The target was a DNA gyrase inhibitor from Rhodobacterales, or possibly one domain of that protein, and the binder was a helical miniprotein of 80 residues.

Target sequence: MAMFPVHIRETSPRRLAALRHTGSFEEIGATFGQICQILEERSLLSQAGCMIGVYWDNPLLAPPGALHSHAGIDLPEAMEIAPPLEELRLSGGRHAVLQYTGPYSGLARAYRYFFSQWLPEAREIQAEGPLIEIYRNAAMETPSDQLVTEICVPLL

Starting binder: MREERLLEFLEELGERDPEAERLVKAIVELKRRESGGDEERYRKELRFHVSVIEFMFYNEGDLEKLREFLRPLLASLERR

Structure prediction before any mutation:
């Protein structure tokens, strides 16, 4: 068995209520918090879907202060997205989807496995587009060592 | 069963930062009251808050950012 399961999928488009985040990926939690507060104030929080990190720079290559990302939250098409929230649409398409199970501290190992081993061995080429992290469950439902994070990497 | 998981998280949080634990407990209590018996809404909204809190707790080494998120959130909920 591979260190982490990876499957190639045609992913569906997504519509996100988002805020830009510049800085380390470890600090994106505060930006998710800002979205949470805005959605709470607008009575939209019960409509919110997954927390989604959208990373426009490769964290293995970019200087920490130059990392650009969005913190995003799925919202139904019927729900209005108004400033300061941005509407961010992810086009979907052919992606490698790595399923990481475990605490968030272990995500770095998943990225290392994907880029150092899986991608070369699969003979796949990363396409233009953001790296996407989808946070599938929460500790209220699952022990931290069973948290599921999907890492989606666009492929040519 | 899901409340058991929240209590386990709160215990871990409190061992590292008792102030953050108190803030989260207050937020949970207010969300419970605000839901007015709408258990589905309560669980969906609480799940989102807890997800953000956990993300910050497990990804950030310094919990000051977590407290900076929690205090305004609590204040906002208290005003309702």
């Amino acid at each position: 068995m591979a260190m982490f399961p990876v499957h190639i999928r045609e992913t569906s488009p997504r519509r996100l209520a988002a805020l830009r985040h510049t800085g380390s990926f470890e600090e994106i939690g505060a930006t998710f918090g800002q979205i949470c507060q805005i959605l709470e104030e607008r009575s939209l929080l019960s409509q919110a879907g997954c927390m989604i990190g959208v990373y426009w720079d490769n964290p293995l290559l970019a200087p920490p202060g130059a990392l650009h990302s969005h913190a995003g939250i799925d919202l139904p098409e019927a729900m209005e997205i108004a400033p300061p929230l941005e509407e961010l649409r992810l086009s979907g398409g052919r992606h490698a989807v790595l399923q990481y199970t475990g605490p968030y501290s272990g995500l770095a190992r998943a990225y290392r496995y994907f880029f150092s081993q899986w991608l070369p061995e699969a003979r796949e080429i990363q396409a233009e587009g953001p790296l996407i992290e989808i946070y599938r469950n929460a500790a209220m439902e699952t022990p931290s060592d069973q948290l599921v994070t999907e890492i989606c990497v666009p492929l040519l | 069963m899901r409340e058991e998981r929240l209590l386990e998280f709160l215990e871990e949080l409190g061992e590292r930062d008792p102030e953050a634990e108190r803030l989260v407990k207050a937020i949970v209590e207010l969300k419970r009251r605000e839901s007015g018996g709408d258990e589905e809404r309560y669980r969906k909204e609480l799940r989102f808050h807890v997800s953000v809190i956990e993300f910050m707790f497990y990804n950030e080494g310094d919990l000051e950012k977590l407290r900076e998120f929690l205090r305004p959130l609590l204040a906002s909920l208290e005003r309702r």

The site on the target took in a helical stretch from Phe25 to Glu41, nearby Leu45, Ser46 and Tyr104, strand residues such as Met51 and Tyr135, and a loop around Met140. Every structure and outcome here was computed, not measured.

Each step mutated the best binder so far, called the reference. Mutated residues belong to the binder, and the partners they touch belong to the target.

## Step 1: Glu60

Serine went in place of Glu60, which lay against the target's Glu26 from the binder's third helix. Predicted affinity rose, and this became the reference. Serine only grazed Glu26, so the benefit probably came from removing a negative charge beside an acidic residue.

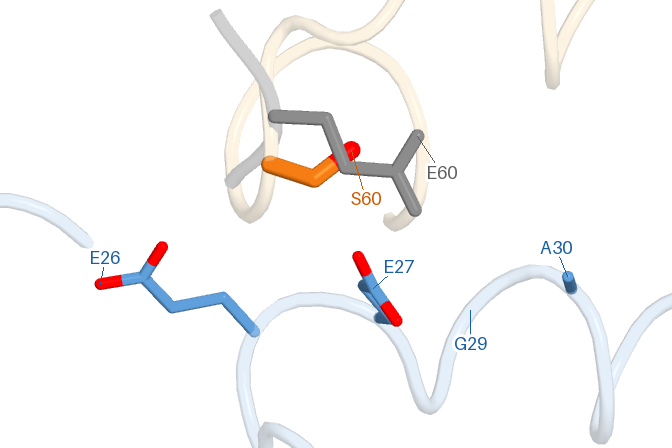
Serine in place of Glu60 near the target's Glu26 and Glu27, with the old side chain gray, the new one orange and target residues blue. Only one of the repeated predictions is pictured each time, with dashes for its possible hydrogen bonds; some don't hold up in repeat predictions, and the text doesn't count them.

## Step 2: Ser76

Isoleucine was tried in place of Ser76, a fourth-helix residue with no lasting target contact. The variant outperformed the reference in silico and replaced it. Isoleucine reached the target's Gln37 and Glu41, likely covering the hydrocarbon stems of these polar side chains, which serine was too small to do.

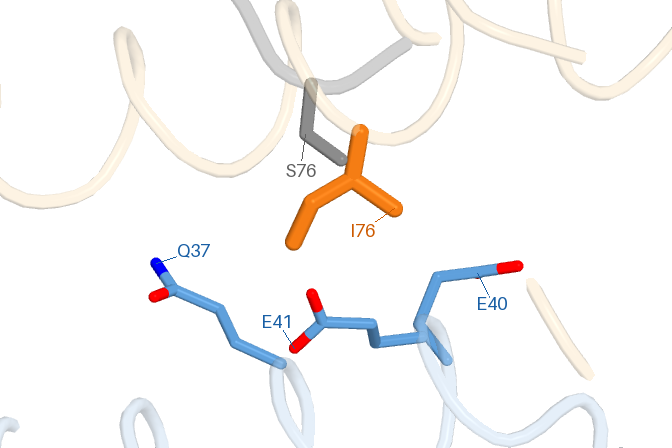
Isoleucine in place of Ser76, with the target's Gln37, Glu40 and Glu41.

## Step 3: Phe55 and Asn59

Leucine went in place of Phe55, which touched the target's Phe25, Ile28, Gly29 and Tyr104, and methionine in place of Asn59, which brushed Glu26 and Tyr104. The predicted effect was positive, and both were kept.

Leucine settled against Gly29, Phe32, Met51, Tyr104 and Tyr135, while methionine pressed more closely on Glu26 and Tyr104. The pair may have fitted this largely hydrophobic surface better, though neither can take the credit alone.

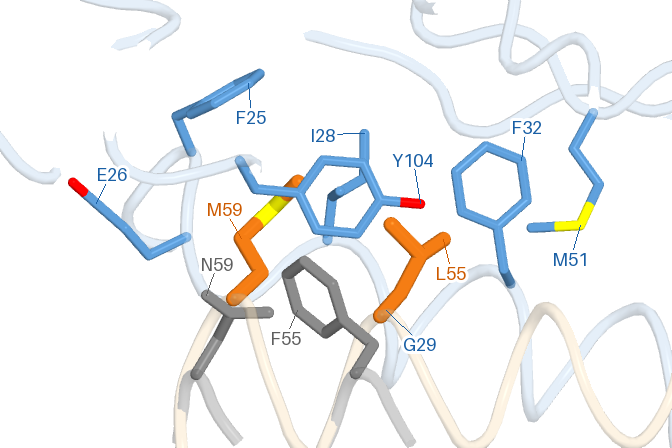
Leucine in place of Phe55 and methionine in place of Asn59, with the target's Glu26, Gly29, Phe32, Met51 and Tyr104.

## Step 4: Glu45

Aspartate was tried in place of Glu45. This third-helix glutamate sat near the like-charged Glu40, rested on the target's Leu45 and Ser46, and hydrogen-bonded to the Ser46 backbone. Predicted affinity fell, so glutamate stayed. Aspartate kept only the packing on Ser46, suggesting that the shorter side chain reached less well in this design.

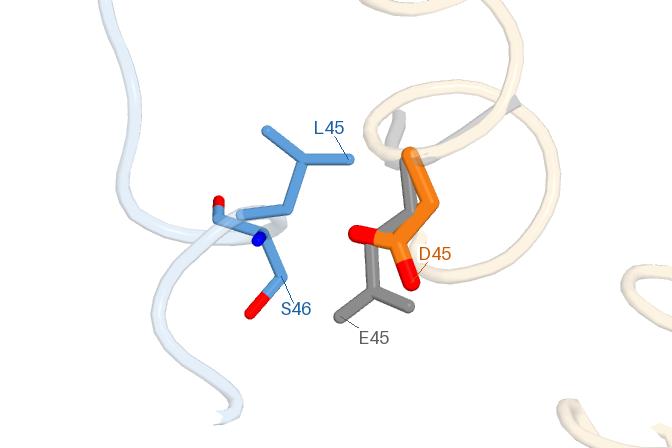
Aspartate in place of Glu45, with the target's Leu45 and Ser46.

## Step 5: Leu55 and Leu77

Isoleucine went in place of Leu55, in the patch around the target's Phe32, and lysine in place of Leu77, which leaned on Glu40. The pair underperformed badly in silico and was dropped.

Lysine formed a salt bridge with Glu40, but isoleucine missed Met51 and Tyr135. Branching closer to the backbone may have spoiled the fit, although the lysine could also have contributed.

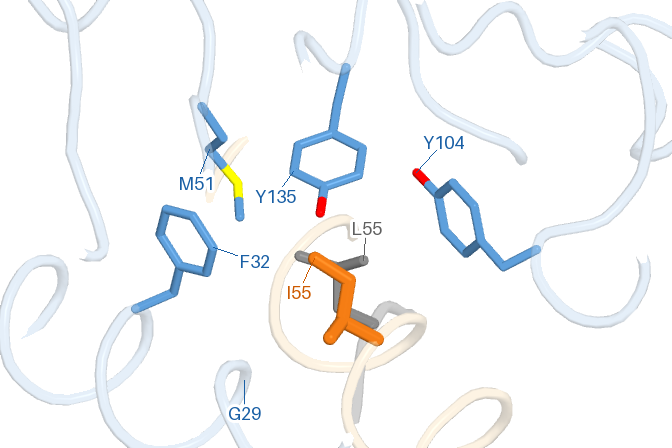
Isoleucine in place of Leu55, with the target's Phe32, Met51, Tyr104 and Tyr135.

## Step 6: Glu45 and Glu54

Aspartate in place of Glu45, the partner of the target's Leu45 and Ser46, was paired with alanine in place of Glu54, which touched Ala139 and hydrogen-bonded to its backbone. Predicted affinity fell sharply, and neither was kept.

Aspartate hardly met Ser46, alanine made no steady contact, and the binder's Lys44 also let go of Ser46. Loosening two parts of the interface at once may explain the size of the drop.

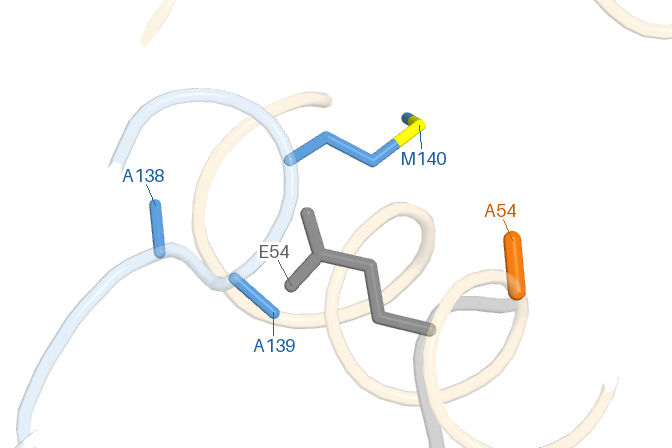
Alanine in place of Glu54, with the target's Ala138, Ala139 and Met140.

## Step 7: Phe69

Serine went in place of Phe69, which covered the target's Gly33, Cys36 and Gln37 from the fourth helix. The predicted effect was neutral, and the reference stood. The ring's packing vanished, but a backbone hydrogen bond to Gln37 survived and the binder's Lys65 gained a salt bridge with Glu27, perhaps compensating.

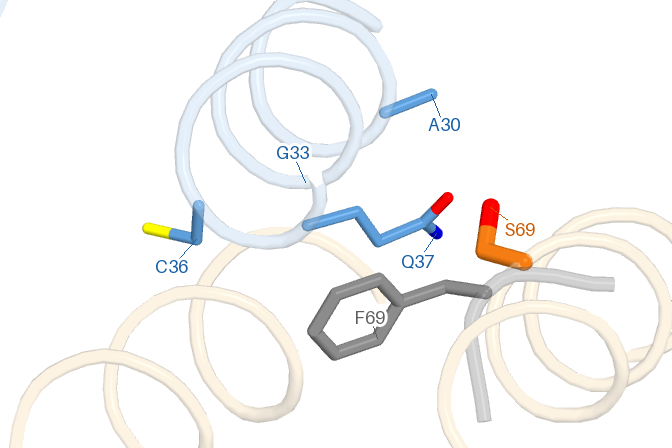
Serine in place of Phe69, with the target's Gly33, Cys36 and Gln37.

## Step 8: Glu45 and Glu68

Aspartate in place of Glu45, beside the target's Leu45 and Ser46, came this time with proline in place of Glu68, which skimmed Gln37. The predicted effect was strongly negative, and both were discarded.

Aspartate held Ser46 but lost Leu45, and proline still only skimmed Gln37. Proline cannot donate a backbone hydrogen bond, so it may have disturbed the fourth helix on top of any cost from aspartate.

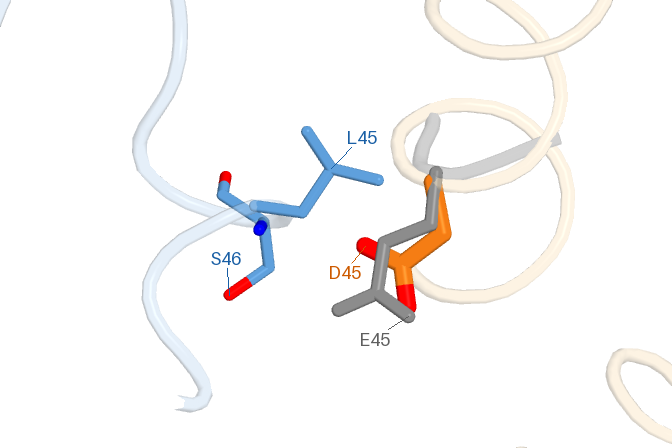
Aspartate in place of Glu45, with the target's Leu45 and Ser46.

## Step 9: His49 and Leu55

Aspartate went in place of His49, which touched the target's Cys36 and Leu45 and hydrogen-bonded to Glu40. Phenylalanine returned in place of Leu55, in the patch around Phe32. The variant underperformed in silico and was set aside.

Phenylalanine kept leucine's partners and added Ile28, whereas aspartate lost histidine's contacts and put a negative charge near Glu40. Repulsion is a plausible cause, though it was not tested alone.

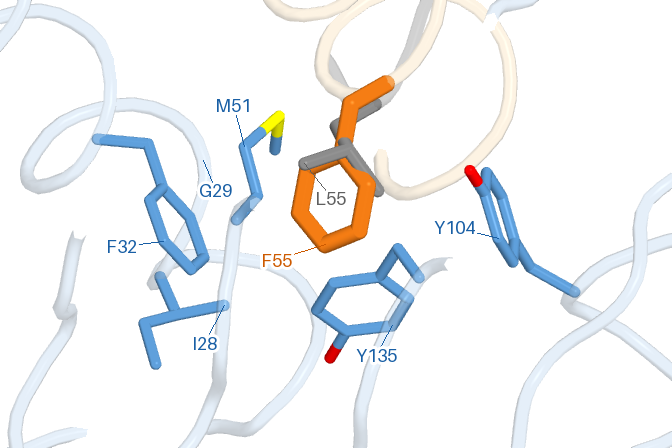
Phenylalanine in place of Leu55, with the target's Ile28, Phe32, Met51, Tyr104 and Tyr135.

## Step 10: Glu54

Methionine was tried in place of Glu54, the hydrogen-bond partner of the target's Ala139 backbone. Predicted affinity held level, and the mutation was not adopted. Methionine lay against Ala139 without that bond, which suggests the bond was dispensable here.

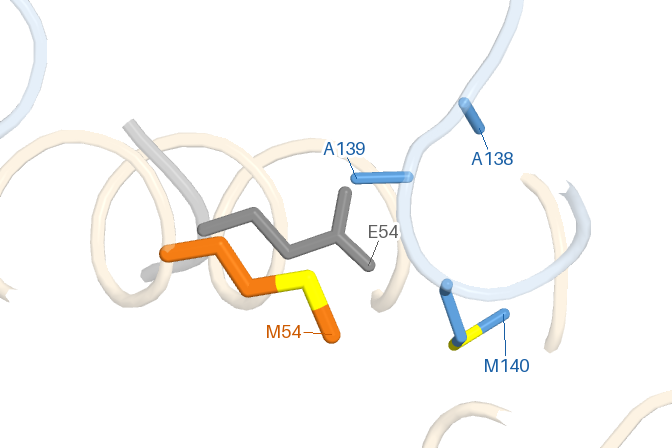
Methionine in place of Glu54, with the target's Ala138, Ala139 and Met140.

## Step 11: Glu3

Tryptophan went in place of Glu3, a first-helix residue with no regular target partner. The variant matched the reference in silico and was not kept. The ring found the target's Met140, but a contact at the rim of the interface apparently added little.

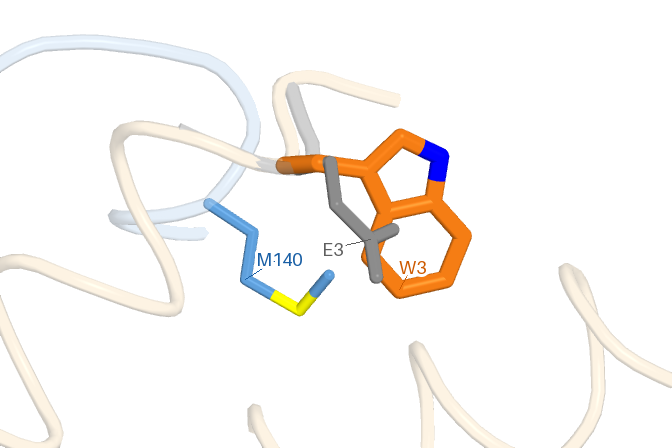
Tryptophan in place of Glu3, with the target's Met140.

## Step 12: Glu54 and Met59

Alanine in place of Glu54, next to the target's Ala139, was combined with histidine in place of Met59, which rested on Glu26 and Tyr104. The predicted effect was negligible, leaving the reference unchanged.

Alanine touched Ala139 this time, and histidine kept methionine's partners. Both positions seemed tolerant, so alanine alone probably did not account for the drop in step 6.

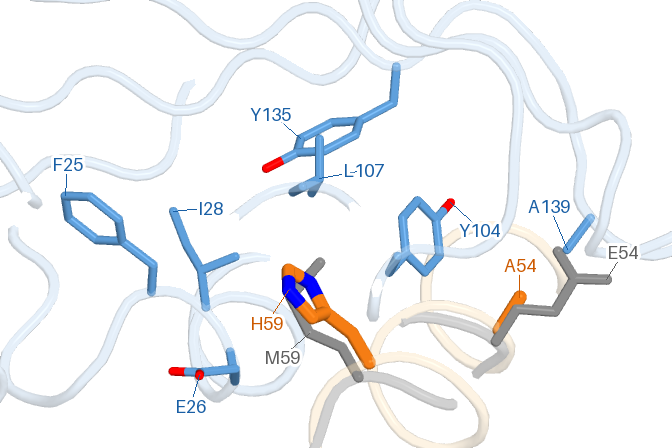
Histidine in place of Met59 and alanine in place of Glu54, with the target's Glu26, Tyr104 and Ala139.

## Step 13: Leu73 and Arg80

Tyrosine went in place of Leu73 and lysine in place of the terminal Arg80. Both old residues lay against the target's Glu40, with arginine also making a salt bridge to it and a hydrogen bond to its backbone. Predicted affinity fell steeply, and the pair was rejected.

Tyrosine packed against Glu40 and hydrogen-bonded to it, but lysine had no stable partner, and the binder's Ile76 lost Gln37 and Glu41. The bulkier ring may have displaced the fourth helix, though the two effects could not be separated.

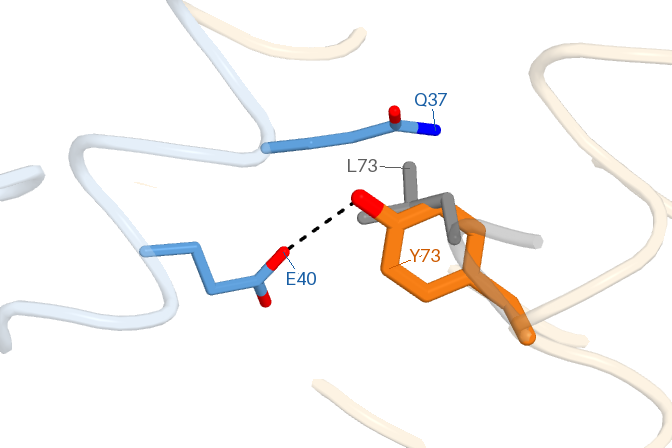
Tyrosine in place of Leu73, with the target's Gln37 and Glu40 and the old binder overlaid on the new pose.

## Step 14: His49 and Tyr58

Isoleucine went in place of His49, the partner of the target's Cys36, Leu45 and Glu40, and aspartate in place of Tyr58, which only brushed Tyr104. The variant outperformed the reference in silico, and both mutations were carried forward.

Isoleucine kept just the hydrophobic contact with Leu45. Aspartate nestled against Pro103 and Tyr104, hydrogen-bonding to the backbone of Tyr104 and Ser105 and to the Ser105 side chain. Backbone NH groups at the start of a helix suit a carboxylate, so this looks like helix capping, although isoleucine may share the credit.

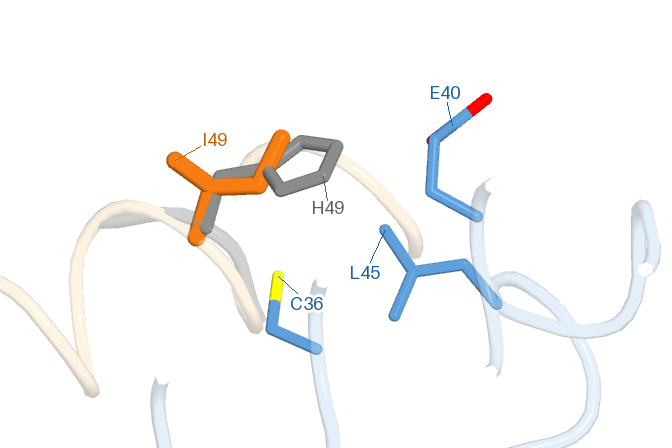
Isoleucine in place of His49, with the target's Cys36, Glu40 and Leu45.

## Step 15: Arg80

Glutamine was tried in place of Arg80, which was salt-bridged to the target's Glu40. Predicted affinity barely moved, and arginine stayed. Only the hydrogen bond to the Glu40 backbone remained, so the salt bridge seemed to matter little.

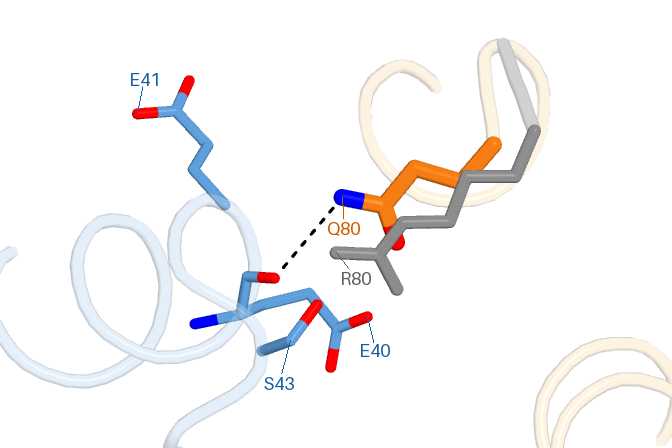
Glutamine in place of Arg80, with the target's Glu40, Glu41 and Ser43.

## Step 16: Glu34 and Arg80

Leucine went in place of Glu34, a second-helix residue near the target's like-charged Glu40, along with glutamine in place of Arg80, which gripped Glu40. The pair performed much like the reference in silico and was not kept.

Neither new residue held a target contact. Since Arg80's contacts could go at so little predicted cost, tyrosine became the likelier cause in step 13.

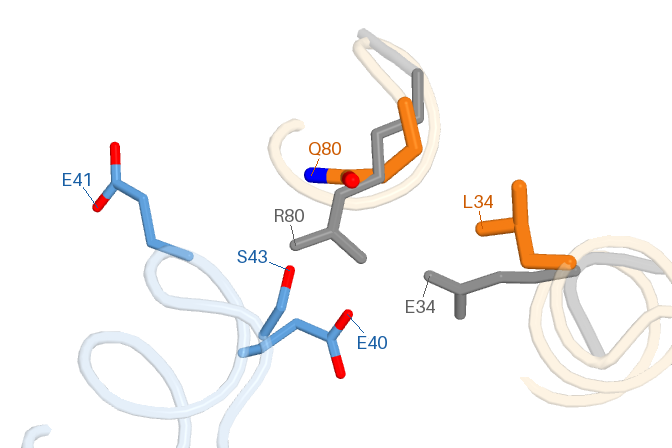
Glutamine in place of Arg80 and leucine in place of Glu34, with the target's Glu40, Glu41 and Ser43.

## Step 17: Glu45 and Ser51

Aspartate went in place of both Glu45, which lay on the target's Leu45 and Ser46, and Ser51, which touched the target's Met51. The predicted effect was neutral, and the reference remained.

Here Asp45 kept Leu45 and hydrogen-bonded to the Ser46 backbone, suggesting that its earlier cost depended on the surrounding residues. Asp51 held Met51 and bonded to the Ala139 backbone, but the binder's Arg5 lost its own bond there, and Arg47 lost its salt bridge with Glu141.

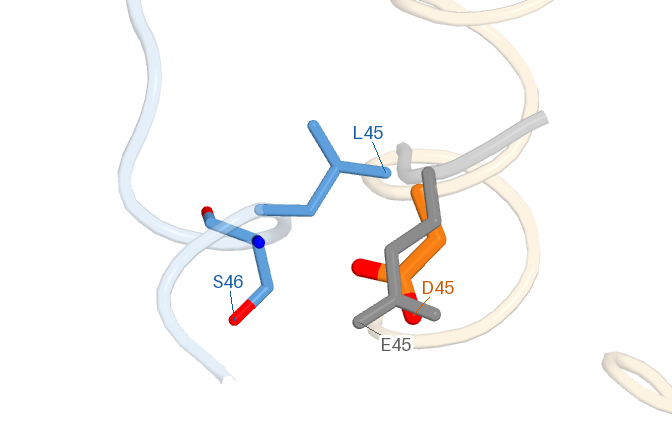
Aspartate in place of Glu45, with the target's Leu45 and Ser46.

## Step 18: Phe48

Methionine was tried in place of Phe48, which sat among the target's Cys36, Leu45, Ala48, Met51 and Ile73. Predicted affinity stayed about the same, so phenylalanine was retained. Methionine reached all of these except Ala48, implying that the pocket did not require an aromatic ring.

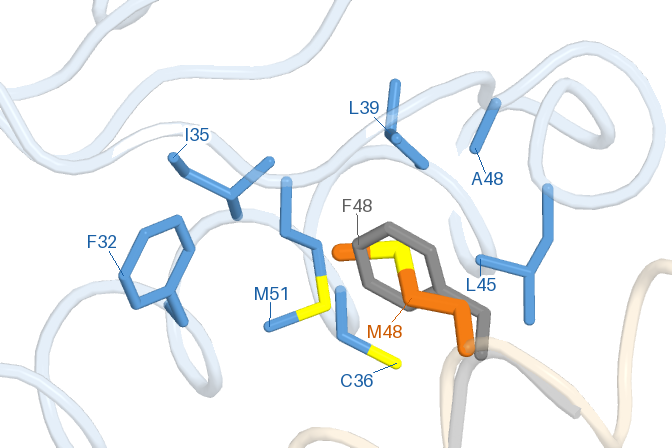
Methionine in place of Phe48, with the target's Cys36, Leu45, Ala48 and Met51.

## Step 19: Phe48 and Ser51

Methionine in place of Phe48, in that same pocket, was joined by aspartate in place of Ser51, beside the target's Met51. The variant tied with the reference in silico and was not adopted.

Methionine additionally touched Ile35. Aspartate again bonded to the Ala139 backbone while the binder's Arg5 lost that bond and Arg47 lost Glu141, apparently an even trade.

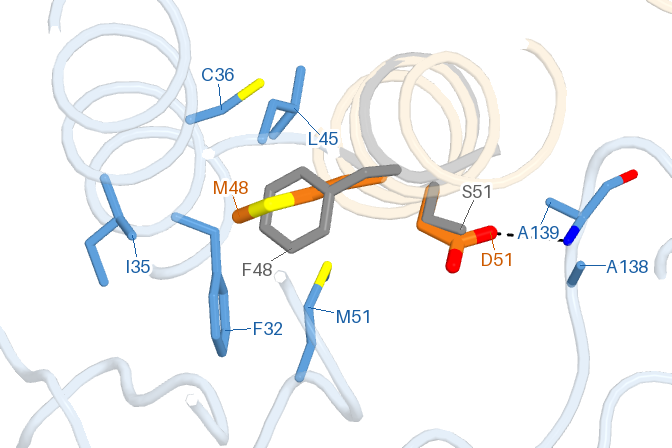
Methionine in place of Phe48 and aspartate in place of Ser51, with the target's Ile35, Cys36, Leu45, Met51 and Ala139.

## What the predictions favored

The best design came from step 14 and carried Ile49, Leu55, Asp58, Met59, Ser60 and Ile76. It far outperformed the start in silico, and its interface was predicted with confidence.

Final binder: MREERLLEFLEELGERDPEAERLVKAIVELKRRESGGDEERYRKELRFIVSVIELMFDMSGDLEKLREFLRPLLAILERR

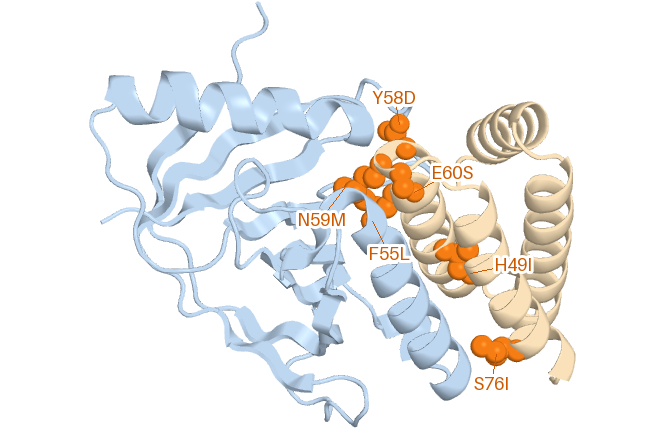
The final complex, with the target pale blue, the binder pale orange and the side chains that differ from the start as orange spheres.

The predictions favored a hydrophobic face on the binder's third helix. That meant phenylalanine or methionine at 48, isoleucine at 49 against the target's Leu45, and leucine at 55 reaching Phe32, Met51, Tyr104 and Tyr135. Around that core, the preferred design had aspartate at 58 bonding to the target's Tyr104 and Ser105, methionine at 59 with histidine also tolerated, and a small neutral residue at 60 beside Glu26. Isoleucine at 76 added packing on Gln37 and Glu41, and glutamate was the safer choice at 45.

The predictions argued for caution with acidic side chains at 49 or 60, which face target glutamates. Isoleucine at 55, proline at 68, tyrosine at 73 and lysine at 77 or 80 also looked risky, though each appeared only in a pair. Positions 3, 34, 51, 54 and 69 tolerated change without a predicted gain, and a new salt bridge or hydrogen bond was no guarantee of higher predicted affinity.